The target was a YgjP-like metallopeptidase domain-containing protein from the Chryseobacterium group.

Target sequence: MVIKWMEKRWGSCTRNGKITLNTELVKAPKVCIEYVMVHELCHLVIRNHTKDFYDLQAKIFPDWQKWKEKLEKTLA

Starting nanobody, numbered sequentially along the chain: EVQLVESGGGLVQTGDSLRLSCAASGSPIAYLDSAWFRQAPGKQRELVARVKSNGRTDYADFAKVRFTISRDTAKQTVYLQMSSLRPEDTAVYYCAVSDFGTPYWGQGTQVTVSS

Predicted complex (target, then binder):
Amino acid sequence: MVIKWMEKRWGSCTRNGKITLNTELVKAPKVCIEYVMVHELCHLVIRNHTKDFYDLQAKIFPDWQKWKEKLEKTLA
Amino acid sequence: EVQLVESGGGLVQTGDSLRLSCAASGSPIAYLDSAWFRQAPGKQRELVARVKSNGRTDYADFAKVRFTISRDTAKQTVYLQMSSLRPEDTAVYYCAVSDFGTPYWGQGTQVTVSS
Repeated sequence: MVIKWMEKRWGSCTRNGKITLNTELVKAPKVCIEYVMVHELCHLVIRNHTKDFYDLQAKIFPDWQKWKEKLEKTLA
Repeated sequence: EVQLVESGGGLVQTGDSLRLSCAASGSPIAYLDSAWFRQAPGKQRELVARVKSNGRTDYADFAKVRFTISRDTAKQTVYLQMSSLRPEDTAVYYCAVSDFGTPYWGQGTQVTVSS
């Protein structure tokens, strides 16, 4: 797992499975960082942000929208 | 990736109403934050209205009374209903979404309000 400045997005997952997190996440509560990690790990199963992706994410992390909102407020 | 195409702009008279539409593809907008921005000549792009993925809306002060953002997630469309238009509302209007912190923008649609 690699942490670097991305200036925009919170994380990424490459086609070969390399996961990168935005360094701004150090400002966020641990649960918000876990949300970003779960999101990127779901890309190992489903590449695109389809309904199936969000269903998978919600199955693993049911309150993800709460933590998305918290993260957005923290990084604003 | 998300692609956005705005429509519904044009030339109207002061006091008219106009509805802008934004067709989205790529990701379901039900899970994204969506917004309208505008940019008048010589000015910086400014937020008009935003609807978050949970349905909560925010408006710029100038837009609070006269403009309404909405969406139809089944049709993958974001709307901006504009009423009581004034010449100062003349601008290029841009649809935007935020997908996991990354903004995506449409090409813009021109709205011109004449006296």

All structures and binding effects below are model predictions, and experiments might show something different.

The first candidate carried Y31→D in CDR1, and its predicted binding outcome, compared with the starting nanobody, was a loss. Y31 had rested against the target's Y54 and W64, whereas the aspartate variant could not be placed reliably on the target. A short, charged side chain was probably a poor substitute for a ring beside these aromatic residues. The starting nanobody remained the working design.

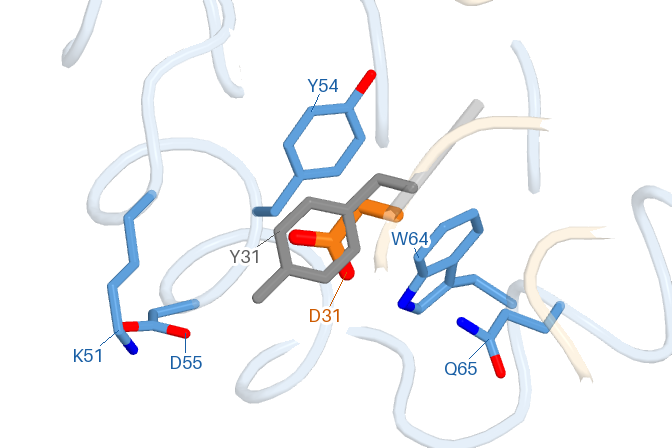
Y31→D near target K51, Y54, D55, W64 and Q65, with the old side chain in gray, the new one in orange and target residues in blue. In every panel, a dashed line is a polar contact in that particular model; the description keeps to bonds found in a majority of the models.

Predicted affinity following G26→N in CDR1 turned out essentially unchanged. Neither glycine nor asparagine made a lasting contact with the target. Elsewhere, binder P28 picked up target Y54 and binder P103 picked up target M6, without evident benefit, and the mutation was not kept.

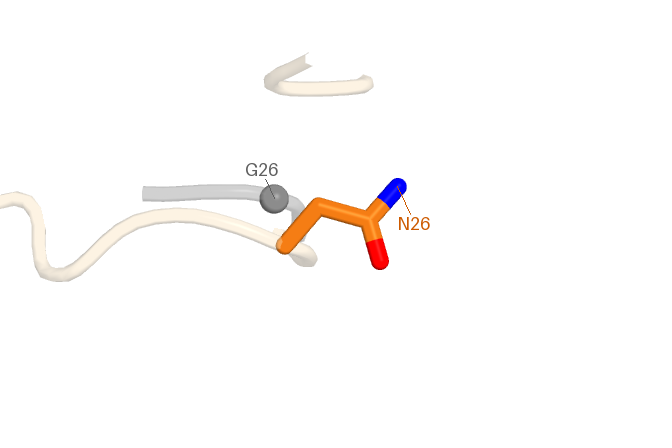
G26→N, with no target residue close enough to be drawn.

Due to S53→W in CDR2, the modelled interaction was reinforced. Serine had offered only a hydrogen bond to target K68. Tryptophan lay across Q65, K68, E69 and E72 on a target helix and hydrogen-bonded to E72. These residues are polar at their tips but have aliphatic stems, which a broad indole ring can cover while its NH meets a carboxylate. That fit probably outweighed the loss of binder D33's salt bridge with target K68 and of the backbone hydrogen bond between binder F100 and target W10. D33 also exchanged an unfavorable approach to target E72 for one to E7. This candidate became the working design.

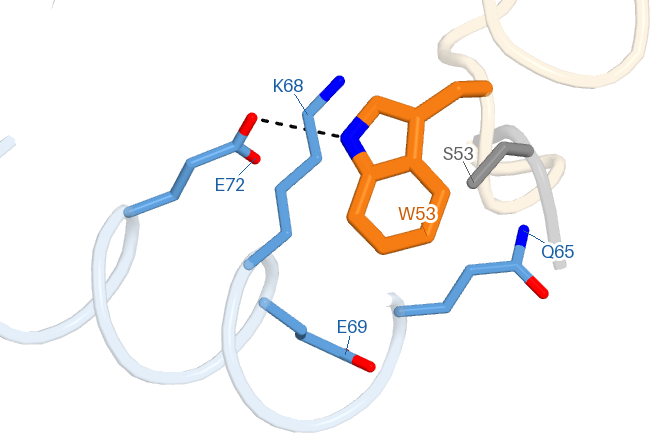
S53→W beside target Q65, K68, E69 and E72.

The next candidate introduced P28→S in CDR1, and predicted binding worsened. Proline had sat against target T50, K51 and Y54. Serine retained only T50 of these and added a backbone hydrogen bond with target H49, while binder S27 and D99 lost their hydrogen bonds to that histidine. Proline's nonpolar ring and its restraint of the loop may both have mattered, and it was retained.

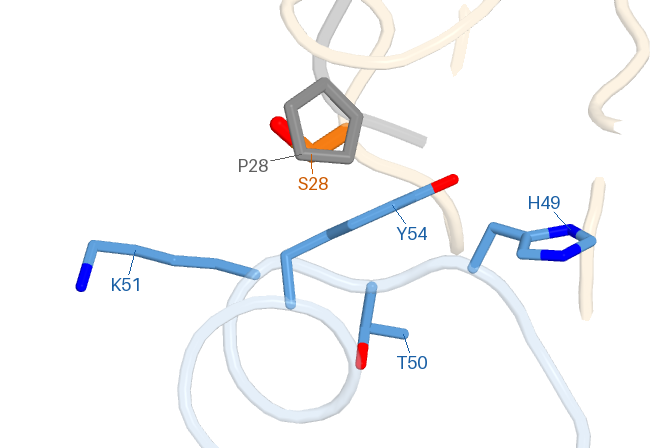
P28→S beside target H49, T50, K51 and Y54.

With W53→R in place, predicted binding fell sharply. The tryptophan's contacts along the target helix gave way to a complex with no dependable arrangement. Arginine might have been expected to pair with target E69 or E72, but it lacks the broad ring and would bring positive charge close to target K68. Charge pairing alone seemed unable to replace the aromatic surface, so W53 stayed.

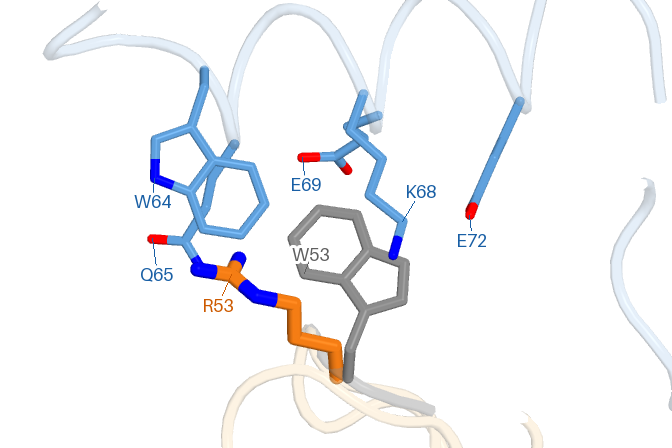
W53→R, with the variant laid onto the earlier design's pose, near target W64, Q65, K68, E69 and E72.

For Y31→D, now made in the working design containing W53, the predicted binding outcome was a large loss. Here the tyrosine had contacted target Q65 as well as Y54 and W64, and its replacement again left the binder's position uncertain. The improved CDR2 evidently could not compensate for removing this ring, and the candidate was discarded.

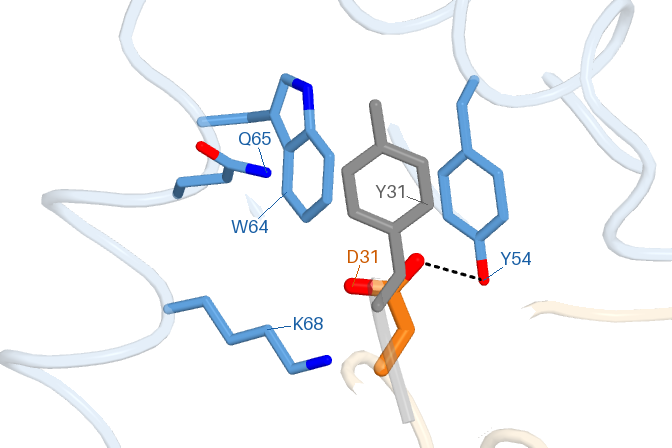
Y31→D in the W53 background, near target Y54, W64, Q65 and K68.

Computed affinity following F100→W in CDR3 turned out higher. In the working design, phenylalanine had contacted target G11, H39 and H49, with a backbone hydrogen bond to E7. Tryptophan kept H39 and H49, reached W10, Y35 and V36, and formed hydrogen bonds with E40 and the backbone of G11. The backbone bonds from binder positions 100 and 101 to target E7 disappeared. The larger ring appeared to fill this aromatic and aliphatic site more fully, while supplying a hydrogen-bond donor that phenylalanine lacks. The mutation joined W53 in the working design.

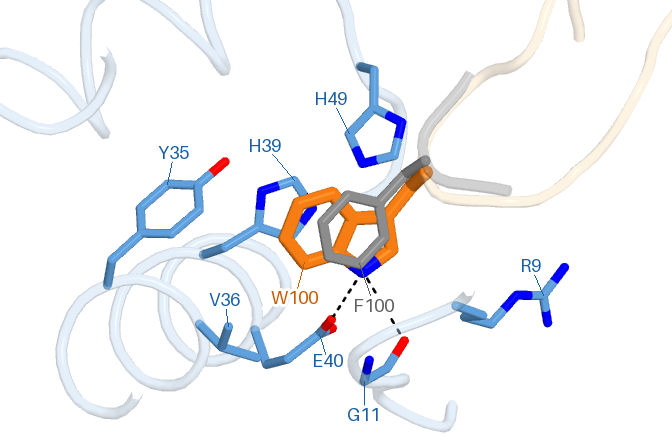
F100→W among target R9, G11, Y35, V36, H39, E40 and H49.

Due to W100→H, the predicted interaction was undermined. Histidine still touched target H39 and H49, and the backbone bond to E7 returned, but the packing against W10, Y35 and V36 and the hydrogen bonds to G11 and E40 were gone. Histidine also has a ring NH, so a donor seemed insufficient without tryptophan's size and nonpolar surface. W100 was retained.

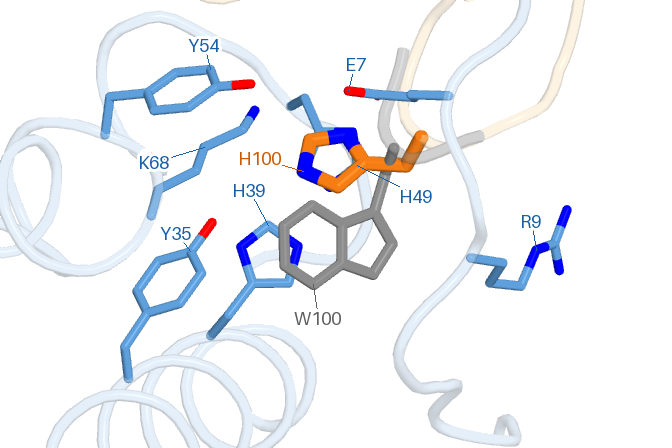
W100→H near target E7, R9, Y35, H39, H49, Y54 and K68.

Another candidate carried S34→A in CDR1, and predicted binding held. Neither residue engaged the target consistently, so removing the hydroxyl apparently cost nothing at the interface. The working design was left as it was.

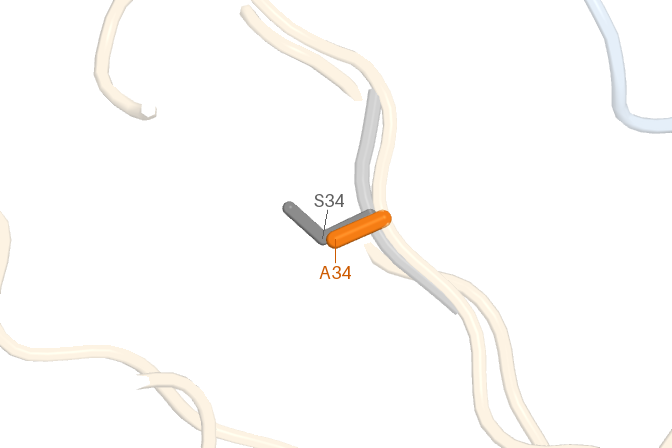
S34→A, with no target residue near enough to be shown.

With G101→T in CDR3, modelled binding fell steeply. Glycine had only grazed target M6, K8 and R9, whereas threonine contacted target H49. Binder S27 lost its packing against H49, D99 lost its hydrogen bond to it, and W100 lost its bond to the backbone of target G11. New links from binder D99 to target Y54 and K68 did not compensate. A branched side chain probably disturbed a loop conformation that glycine allowed, and the mutation was rejected.

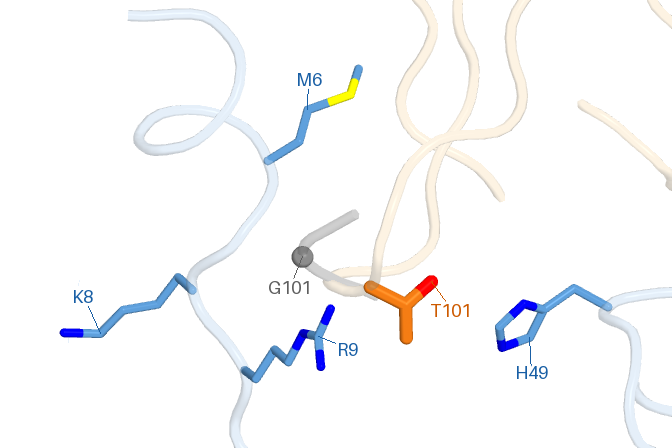
G101→T near target M6, K8, R9 and H49.

The predicted binding outcome for V97→L in CDR3, relative to the working design, was a wash. Valine had been at the edge of contact with target W5, and leucine made no persistent contact. Binder L32 gained target H49 and Y54, while binder S27 lost its packing and D99 its hydrogen bond at H49. These changes may have offset each other, and V97 stayed.

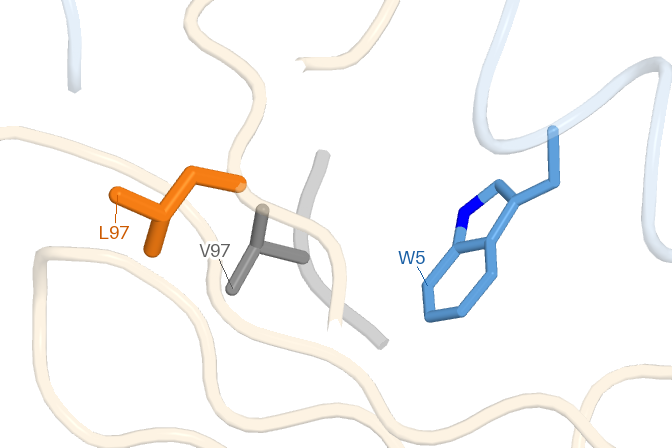
V97→L near target W5.

Predicted affinity following L32→A in CDR1 was about the same. Leucine had only brushed target Y54, and alanine had no regular partner. Binder S27 again stopped packing against target H49. Unlike its neighbor Y31, L32 appeared to contribute little, and the mutation was not adopted.

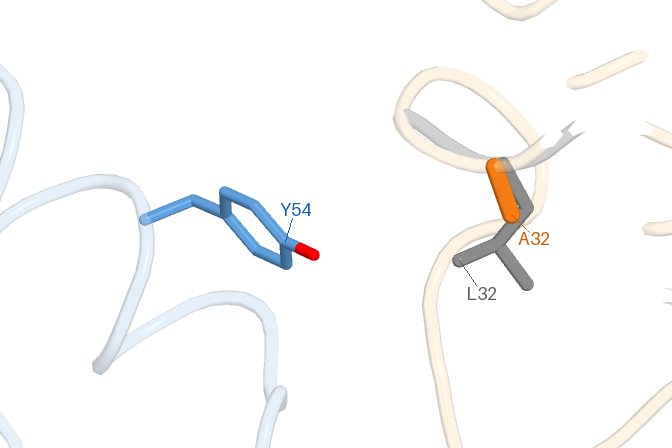
L32→A near target Y54.

Despite the added bulk of A35→W in CDR1, the computed interaction was largely undisturbed. Tryptophan turned a marginal contact with target W5 into direct packing, while binder L47 gained target I3 and binder P103 gained W5. The contacts did not explain why this extra surface brought no advantage. The working design kept A35.

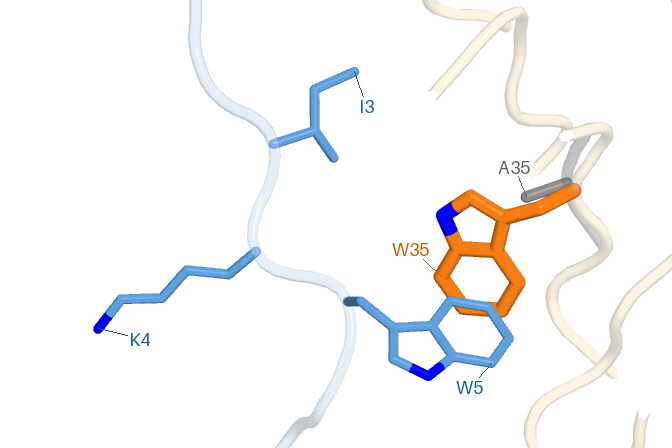
A35→W near target I3, K4 and W5.

The following candidate introduced W53→N, and predicted binding worsened greatly. Asparagine hydrogen-bonded to target K68, as the original serine had, but gave up the packing along the helix and the bond to E72. Binder K52 also lost its salt bridge with target E72. Together with the serine and arginine variants, this suggested that the site rewarded broad ring coverage more than polar groups alone. W53 was retained.

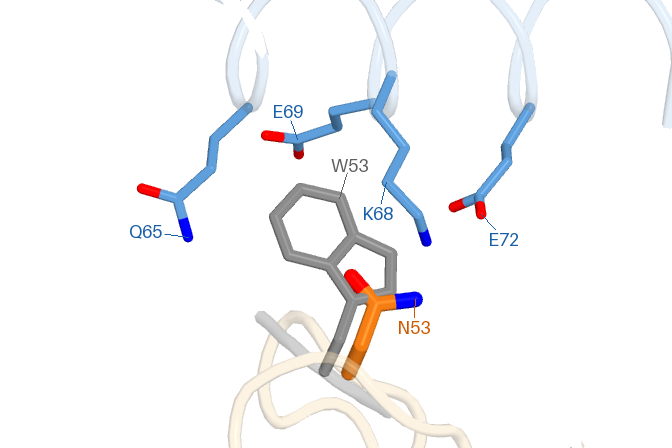
W53→N beside target Q65, K68, E69 and E72.

With T102→S in CDR3, predicted binding fell. Both residues hydrogen-bonded to target R9, so the direct contact did not explain the loss. Binder S27 and D99 lost contacts with target H49, and binder A96 left target W5, but the same losses had accompanied the neutral V97→L. Threonine's methyl group may have helped to hold the loop in shape, and T102 stayed.

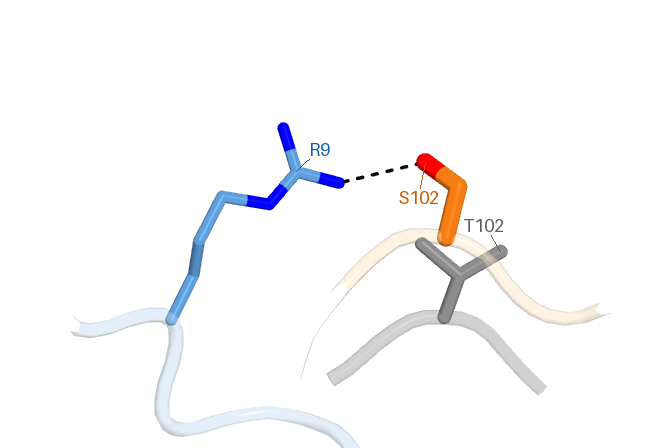
T102→S beside target R9.

For P103→L in CDR3, the predicted binding outcome was neither a gain nor a loss. Proline had rested on target M6, while leucine found no stable partner, and binder Y31 added a contact with target Q65. The proline contact therefore seemed dispensable, but the mutation offered no advantage and was not carried forward.

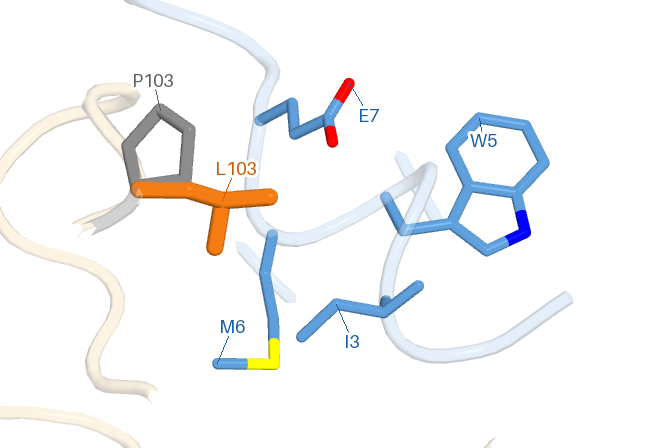
P103→L near target I3, W5, M6 and E7.

Predicted affinity following G101→F turned out far lower. In place of glycine's light contacts, phenylalanine made a backbone hydrogen bond to target R9 and pressed against W10, G11, Y35, V36, H39 and E40, much the same site that binder W100 had occupied. The binder shifted on the target, W100 lost its hydrogen bond to G11, and binder W53 no longer packed against target E72. The new ring probably competed with W100 and, like threonine, removed freedom that the loop needed. The candidate was discarded.

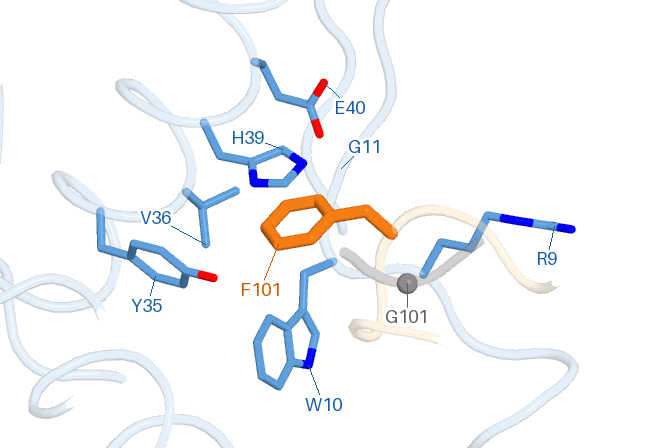
G101→F, with the old binder laid onto the new pose, among target R9, W10, G11, Y35, V36, H39 and E40.

The best design overall combined S53→W and F100→W. It was predicted to bind far better than the starting nanobody, although confidence in its interface was only moderate.

Final sequence: EVQLVESGGGLVQTGDSLRLSCAASGSPIAYLDSAWFRQAPGKQRELVARVKWNGRTDYADFAKVRFTISRDTAKQTVYLQMSSLRPEDTAVYYCAVSDWGTPYWGQGTQVTVSS

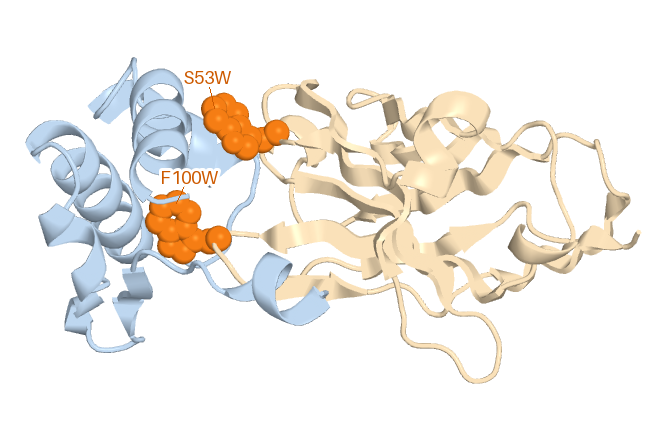
The whole final complex, with the target in pale blue, the binder in pale orange and the side chains that differ from the start as orange spheres.

Against this target, the predictions favored large aromatic side chains at separate sites on all three CDRs. Binder position 100 did best with tryptophan, which packed among target W10, Y35, V36, H39 and H49 and hydrogen-bonded to G11 and E40. Position 53 also favored tryptophan, covering the helical stretch of target Q65, K68, E69 and E72, with binder K52 forming a salt bridge to E72 alongside. At position 31, tyrosine against target Y54 and W64 was preferred to aspartate in both backgrounds.

Around these anchors, the predictions favored keeping binder P28 against target T50, K51 and Y54, glycine at 101, and threonine at 102 beside target R9. Binder S27 and D99 hydrogen-bonded to target H49, and framework F37 and W105 met the target's N-terminal end, but none of these was mutated, so their importance remained untested. The substitutions tried at binder positions 26, 32, 34, 35, 97 and 103 made little predicted difference. The changes to avoid were replacing the anchoring rings with smaller polar or charged residues, exchanging P28 or T102 for serine, and adding bulk at position 101, even where it created new contacts.